# Minibinder variants against a bacterial YbgC/FadM family acyl-CoA thioesterase

The binder, a 66-residue miniprotein, covered an exposed strand edge of this thioesterase, together with the helices and loops on either side. All structures and outcomes here were computed, and no statement about binding rests on experiment.

Target sequence: MLAYCWPVRVYYEDTDHGGVVYYANYLKFMERCRTEFLRARGFEQNQLIEQHDLIFAVRRVEVDYLTFATFNEQLLVTALVKQASKVRMLFEQKIYRISHAAAYLSGGFVDTEAVEAEAPLLCQAKISVVSLSASRFRPQRMPNIFFEELMCEC

Starting binder sequence: HPRISVDFGKGILFLYGPENPDIVERALELLKEFLRENEDKLPENVKRFLKELIRIKEEKVRRADQ

Computed backbone of the complex, before any changes:
């Protein structure tokens, strides 16, 4: 199964006094991956706001924190769209610790089975995202062409 | 191991991606409102998680103002 991935280095600002990544900061890493997934599909968020009055916002979060990440570790974040409609996307997102980033340095689509064979899973999540009017923060359908491109297999 | 599960309901949403200050501020207001309205009903680990998230988003707003 192919999922979009994005590499993240843990910096001191991501960690608590004990050197462990704050639980909320894992969501920050997941958000970066979703942002870069959309960018890779050709969707710049500023253009979505300006041209379509459209933003994507998280409605529901379910996260299992299996083990923690610490300062200076190299992480790989994945994003896989499990279900989608013109108003909703369900993402499955995972975070792995990798020994080096060379294979994943620029992001892109990866085989999750291959990643799991060589890297420990730190965190897994289901993230429900809804499309909203940026000006009113109310549900708004994404345009058909956007939805079709979003669902294009890679 | 720890688990967080939160449904933000109507209009209480994470801020993500865009550096548009008005959108960031509105989303932050909604998140704070959600916490205030549900504080007595939420588990302690979820409240701590939401407070962490609010602090992260507040810092992003402060930096964007500069």
């Amino acid at each position: 199964m192919l999922a979009y991935c994005w590499p993240v280095r843990v910096y001191y600002e991501d960690t608590d006094h004990g050197g462990v990544v704050y639980y909320a900061n894992y969501l920050k890493f997941m958000e970066r991956c979703r942002t870069e997934f959309l960018r890779a599909r050709g969707f710049e968020q500023n253009q979505l706001i300006e041209q379509h009055d459209l933003i994507f916002a998280v409605r529901r979060v379910e996260v299992d924190y299996l083990t923690f990440a610490t300062f200076n570790e190299q992480l790989l974040v994945t994003a896989l769209v499990k279900q989608a409609s013109k108003v909703r996307m369900l993402f499955e997102q995972k975070i792995y610790r990798i020994s080096h980033a060379a294979a994943y340095l620029s992001g892109g689509f990866v085989d999750t089975e291959a990643v799991e064979a060589e890297a420990p899973l730190l965190c897994q999540a289901k993230i429900s995202v809804v499309s909203l009017s940026a000006s009113r923060f109310r549900p708004q359908r994404m345009p058909n062409i956007f939805f079709e491109e979003l669902m294009c297999e890679c | 191991h720890p688990r967080i599960s939160v449904d933000f309901g109507k209009g209480i949403l994470f801020l993500y991606g865009p550096e548009n200050p008005d959108i960031v501020e509105r989303a932050l207001e909604l998140l704070k409102e959600f916490l205030r309205e549900n504080e007595d009903k939420l588990p302690e680990n979820v409240k701590r998680f939401l407070k962490e998230l609010i602090r992260i988003k507040e810092e992003k707003v402060r930096r964007a103002d500069q």

At the start, the binder's first strand and the loop after it paired with the target backbone between R59 and Y65. Its first helix lay against target I49, I55 and F137, and its second against target Y22 to L27. A script chose the edits, always to binder residues, and each variant was built on and compared with the current lead, initially the starting design.

Variant 1. The edits were R3->E, I56->F and R63->N. R3 had formed salt bridges with target E62 and D64, I56 had rested on target A24 and N25, and R63 had grazed target E13. The variant ranked worse. E3 made only faint contact, F56 additionally reached target Y22, and N63 had no steady partner. Placing an acid beside two target acids was a plausible cost, though it was not tested alone.

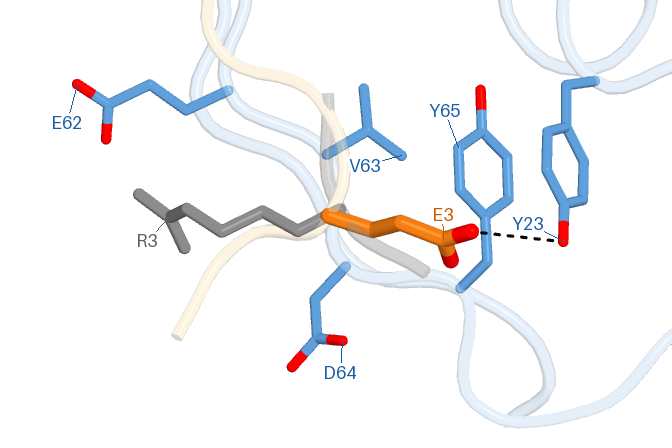
R3->E beside target E62, V63 and D64, with the old side chain gray, the new one orange and target residues blue. Only one of the repeated predictions is pictured each time, with dashes for its possible hydrogen bonds; a bond that most other predictions lack is treated as absent in the text.

Variant 2. R3->S replaced the same salt-bridging arginine, and F49->Y altered a second-helix ring lying on target Y23, A24 and L27. This pair was predicted to bind worse. Y49 kept those contacts and hydrogen-bonded to target Y65, while S3 merely leaned on target D64. Leaving that acid without a polar partner may have outweighed the new bond.

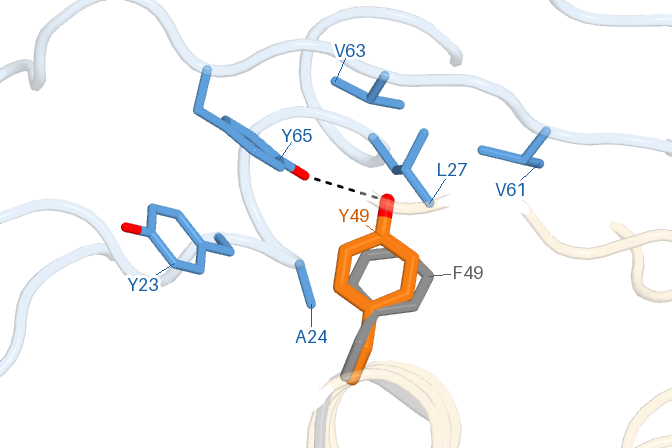
F49->Y among target Y23, A24, L27 and Y65.

Variant 3. F14->I and Y16->D replaced two aromatics. F14, on the second strand, had touched target L27 and V58, and Y16, in the following loop, had covered target E31, Q45, F56 and A57. The modelled interaction got stronger, and this became the current lead. I14 retained V58, D16 sat near the like charge of target E31, and binder I12 gained a backbone hydrogen bond with V58. Smaller side chains perhaps let the backbones approach more closely.

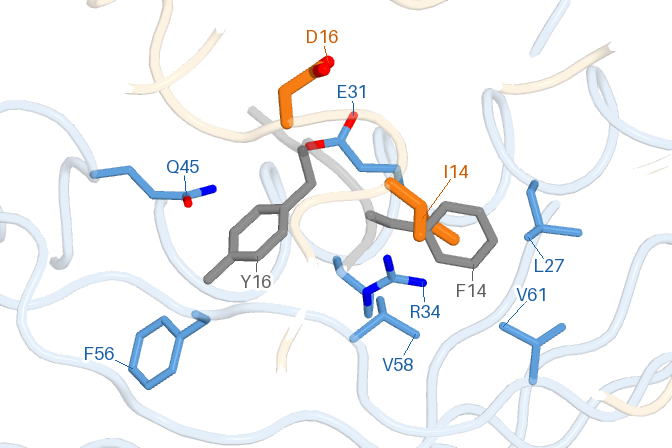
Y16->D and F14->I with target L27, E31, R34, F56 and V58.

Variant 4. This combined R26->K, L30->W and F49->L. R26 and L30, on the first helix, had both lain against target F137, with R26 also bonding to the backbone of target S135. F49 had covered target Y23, A24 and L27. The result was inferior by the score. L49 kept those partners, but K26 lost the hydrogen bond and W30 had no stable contact, suggesting a looser hold around F137.

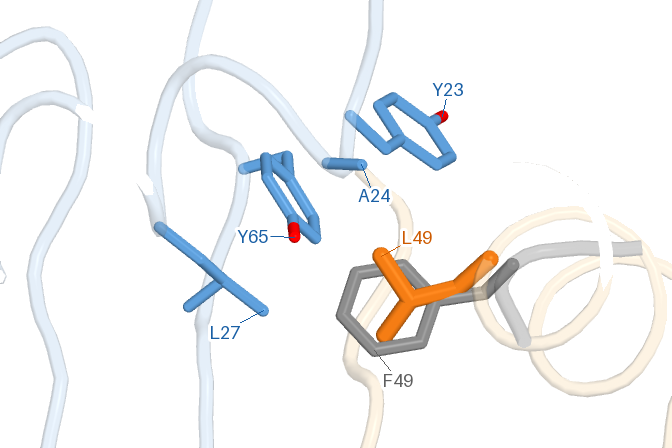
F49->L next to target Y23, A24 and L27.

Variant 5. P2->T was paired with K10->D. P2 had touched target Y23 and paired with the backbone of target Y65, whereas the loop residue K10 had only brushed target V58 and R59. The variant was expected to be a weaker binder. T2 kept proline's contacts and added a hydrogen bond to Y23, D10 had no steady partner, and binder L53 left target A24. These contacts did not clearly explain the decline.

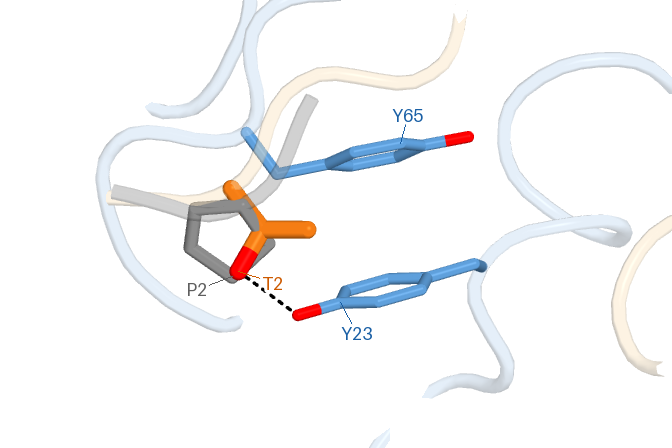
P2->T alongside target Y23 and Y65.

Variant 6. P2->T came this time with E52->Q. On the second helix, E52 had sat against target Y22 and A24 and hydrogen-bonded to the A24 backbone. The design ranked far worse. T2 behaved as before, and Q52 bonded to the backbone of target Y23 and A24 but no longer packed against A24. Comparison with variant 5 suggested that E52->Q cost more than K10->D, perhaps because a carboxylate suits the backbone NH groups at the start of a target helix.

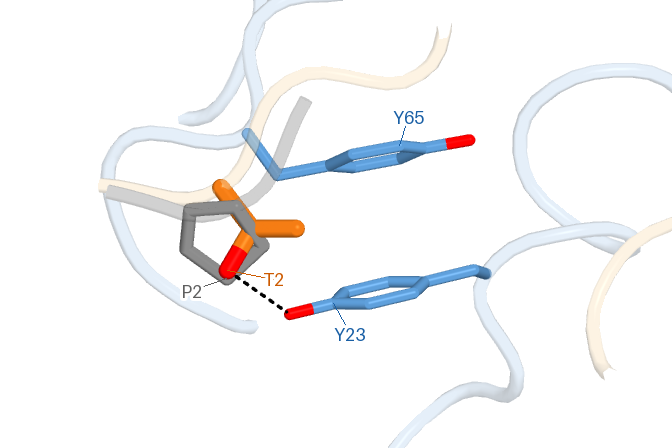
P2->T with target Y23 and Y65.

Variant 7. The edits were F8->Y, R26->K and R55->K. F8 had met target R59 through both backbone bonding and packing, R26 had engaged target S135 and F137, and R55 had skimmed target Y22. The variant was far inferior by the score. The complex could not be modelled with confidence, so no contacts were available to explain why such conservative edits mattered.

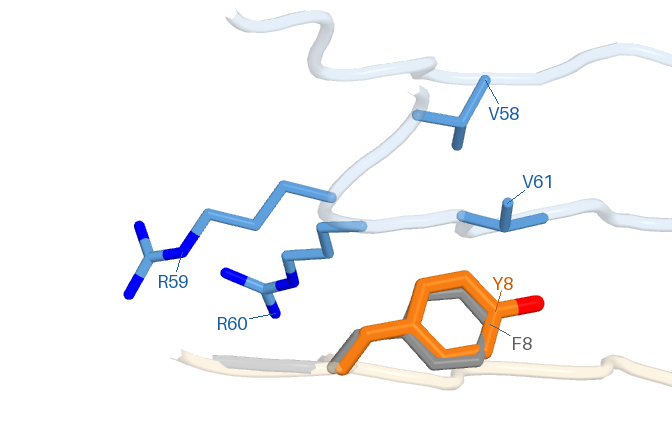
F8->Y near target V58, R59, R60 and V61.

Variant 8. R3->H replaced the partner of target E62 and D64, and F8->V shrank the side chain resting on target R59. The design was predicted to bind better and took over as the current lead. H3 hydrogen-bonded to D64 and the backbone of target V63, and V8 kept its hold on R59. Binder G11 bonded to R59 and binder I12 settled on target A57 and F137, although I12 lost its bond to target V58 and binder D7 its salt bridge to R59. The loop may have seated better, and the position 3 salt bridges were evidently dispensable here.

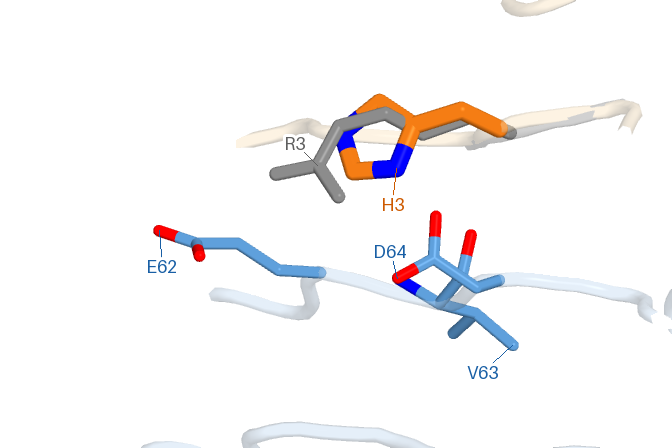
R3->H facing target E62, V63 and D64.

Variant 9. G9->D and G17->R gave side chains to two loop glycines, whose backbones had bonded to target R59 and E31, respectively. The modelled interaction got much weaker. No reliable binding position emerged. Glycine permits tight turns and close approaches, which either replacement could have prevented.

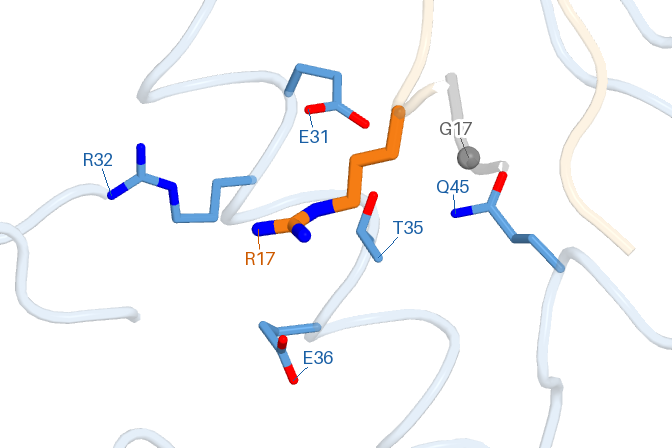
G17->R near target E31, R32 and T35, with the variant laid onto the earlier design's pose.

Variant 10. H1->I was combined with R26->H. H1 had touched target L66 and bonded to its backbone, while R26 had reached target S135 and F137. This variant was expected to be a much weaker binder. I1 moved to target Y23, which binder P2 no longer touched, and H26 kept only F137. Binder G9 and G11 also lost their bonds to target R59, so the disturbance seemed to extend along the strand edge.

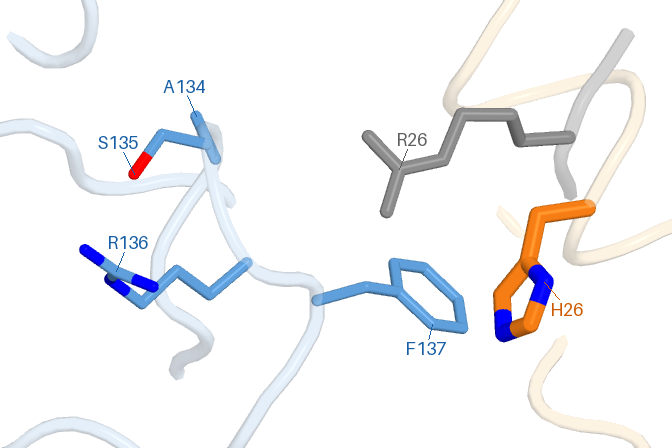
R26->H beside target S135, R136 and F137.

Variant 11. D16->M and R26->M exchanged two charges for methionines. In the current lead, D16 lay near target E31, formed a salt bridge with target R34, and met target F56 through packing and backbone bonding. R26 engaged target S135 and F137. The variant ranked far worse. M16 kept the backbone bond and touched target R34, F56 and V129, and M26 stayed on F137. Nonpolar contact apparently could not replace the lost salt bridge and S135 bond.

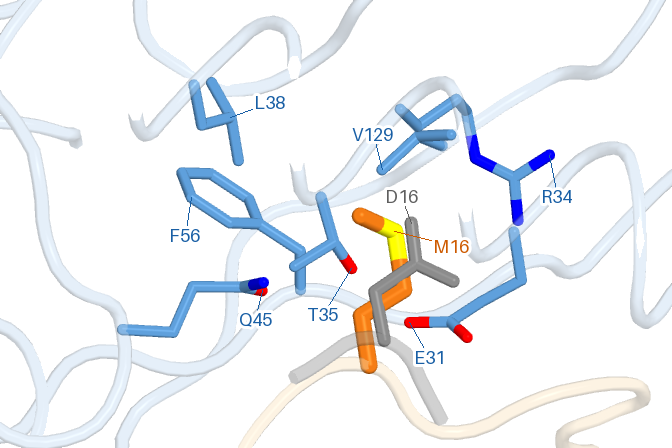
D16->M among target E31, R34, F56 and V129.

Variant 12. D7->S shortened a first-strand residue lying on target R60, and D16->A replaced the partner of target R34 and F56. Binding was predicted to be much worse. S7 still touched R60, but A16 only grazed its neighbors, and a new salt bridge from binder K57 to target E31 did not compensate. Together with variant 11, this pointed to the value of aspartate at position 16, though neither variant isolated it.

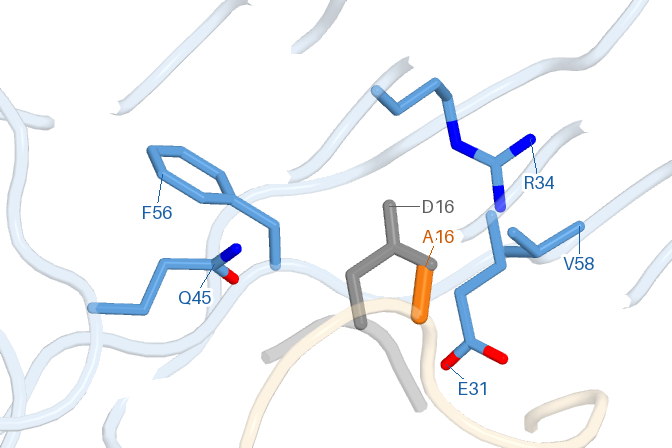
D16->A near target E31, R34, Q45 and F56.

Variant 13. The edits were K10->R and L30->Y. The K10 backbone had bonded to target R59, and L30 had rested on target F137. The ranking was essentially unchanged, and the current lead stayed. Both new residues reproduced the old contacts, probably because a backbone bond depends little on the side chain and tyrosine can also lie against phenylalanine.

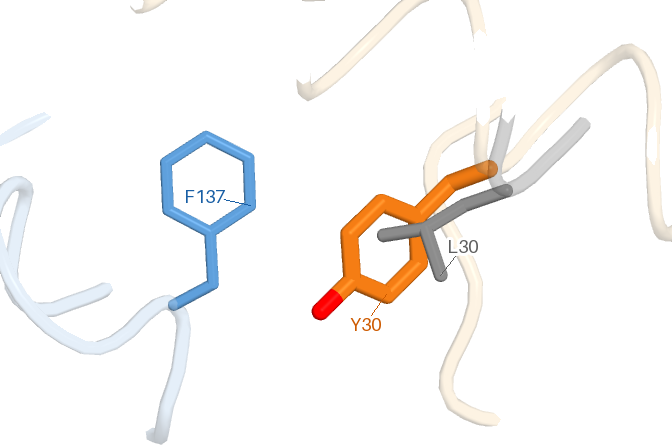
L30->Y next to target F137.

Variant 14. H3->Y came with G9->E. H3 had hydrogen-bonded to target V63 and D64, and the G9 backbone to target R59. The design was far inferior by the score. Its placement on the target was uncertain. As in variant 9, an acid had replaced G9, which cast suspicion on that edit without clearing Y3.

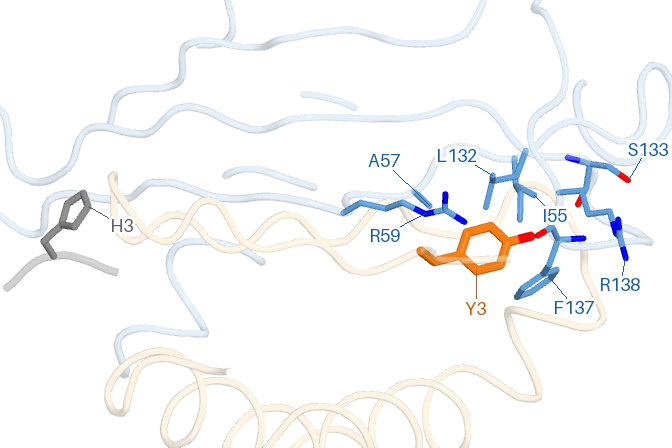
H3->Y in the variant laid onto the earlier design's pose, with target A57, R59, L132 and F137 drawn.

Variant 15. L13->K was paired with L53->V. L13, on the second strand, had bonded to the backbone of target V58 and packed against target V58 and V61, while L53 had touched target A24. The modelled interaction weakened greatly. K13 lay on target A57, L132 and F137 instead, V53 scarcely reached the target, and binder G9 and G11 lost their bonds to target R59. A charge at this nonpolar site may have displaced the strand and loop.

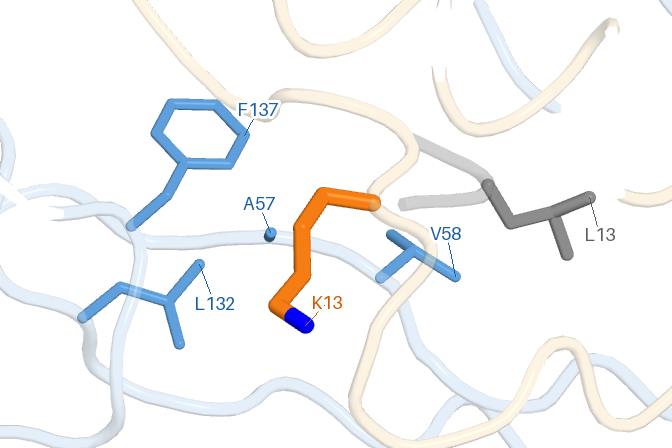
L13->K with target A57, V58, L132 and F137, the old binder laid onto the new pose.

Variant 16. This carried P18->V and E52->Q. The loop residue P18 had rested on target I49, and E52 on target Y22 and A24, with a bond to the A24 backbone. It ranked far worse. No trustworthy complex was obtained. The result echoed variant 6, although losing proline's rigidity could also have contributed.

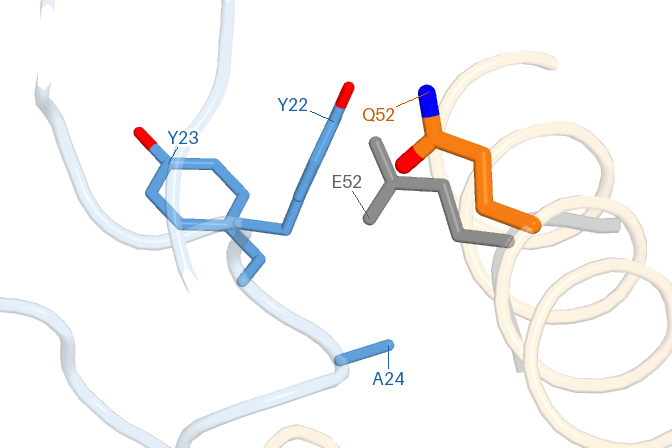
E52->Q near target Y22, Y23 and A24, with the variant laid onto the earlier design's pose.

Variant 17. The edits were P2->T, F34->W and F49->L. P2 had met target Y23 and Y65, F34 on the first helix had no steady target contact, and F49 had covered target Y23, A24, L27 and V61. The variant was expected to be a stronger binder and became the current lead. T2 hydrogen-bonded to Y23, L49 kept all but V61, and W34 stayed off the interface. Binder I4 and E52 also gained contact with Y23, while binder H1, H3 and I56 gave up some contacts. A closer fit around Y23 may have helped, but P2->T and F49->L had both appeared in lower-ranked variants, so no single edit could be credited.

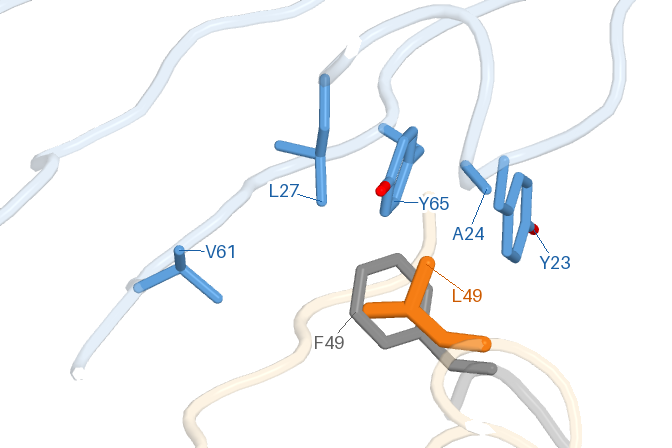
F49->L among target Y23, A24, L27 and V61.

Variant 18. I4->R and E52->K introduced two positive charges. I4 had packed against target Y23 and Y65 and paired with the backbone of target V63. E52 had touched target Y22 and A24 and bonded to the Y23 and A24 backbone. The design was predicted to bind far worse. R4 paired with Y65 instead, K52 lost the backbone bonds, binder T2 left Y23, and binder V8 lost its bond to target R59. The strand pairing had apparently slipped, and lysine's amine could not accept hydrogen bonds as glutamate had.

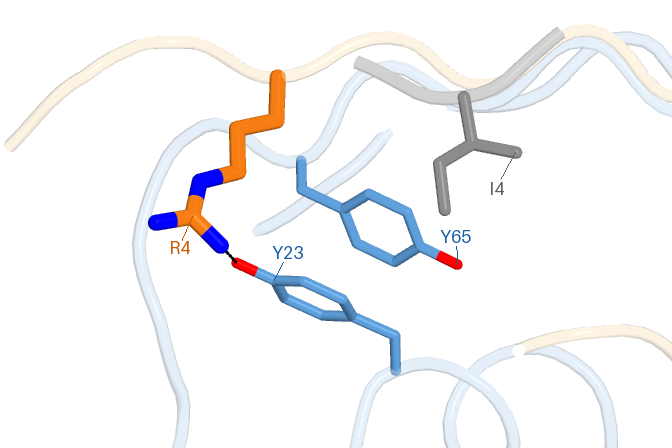
I4->R beside target Y23 and Y65, with the old binder laid onto the new pose.

The best design overall was variant 17, carrying P2->T, R3->H, F8->V, F14->I, Y16->D, F34->W and F49->L. It ranked far better than the start, and its predicted interface was confident.

Final binder sequence: HTHISVDVGKGILILDGPENPDIVERALELLKEWLRENEDKLPENVKRLLKELIRIKEEKVRRADQ

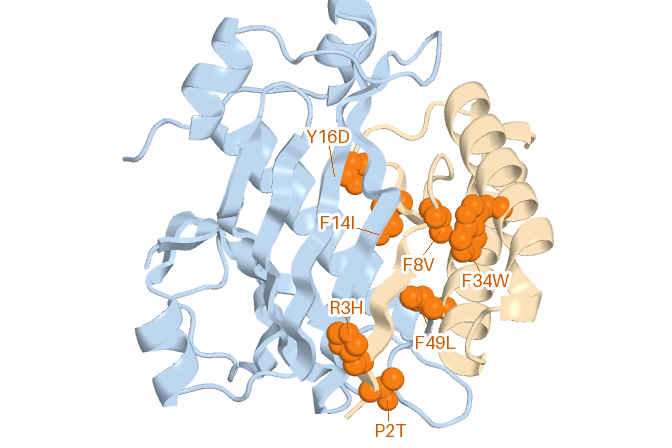
The whole final complex, with the target pale blue, the binder pale orange and side chains that differ from the start as orange spheres.

The predictions favored a binder that paired its backbone with target R59, V61, V63 and Y65 through positions 8, 6, 4 and 2, and with target V58 and F56 through positions 13, 14 and 16. They favored aliphatic side chains at binder positions 4, 8, 13 and 14, and nonpolar cover for target Y23, A24 and L27 from binder L49 and L53, and for target F137 from binder I12, I23 and L30. The preferred polar residues were a hydrogen-bonding partner for target D64 at position 3, aspartate at 16 facing target R34, arginine at 26 along target F137, and glutamate at 52 against the backbone of target Y23 and A24.

Because edits always came in groups, the warnings were also inferences. The predictions argued against replacing binder D16, R26 or E52, adding side chains at binder G9 or G17, placing an acid at position 3, and putting positive charges at positions 4 or 13.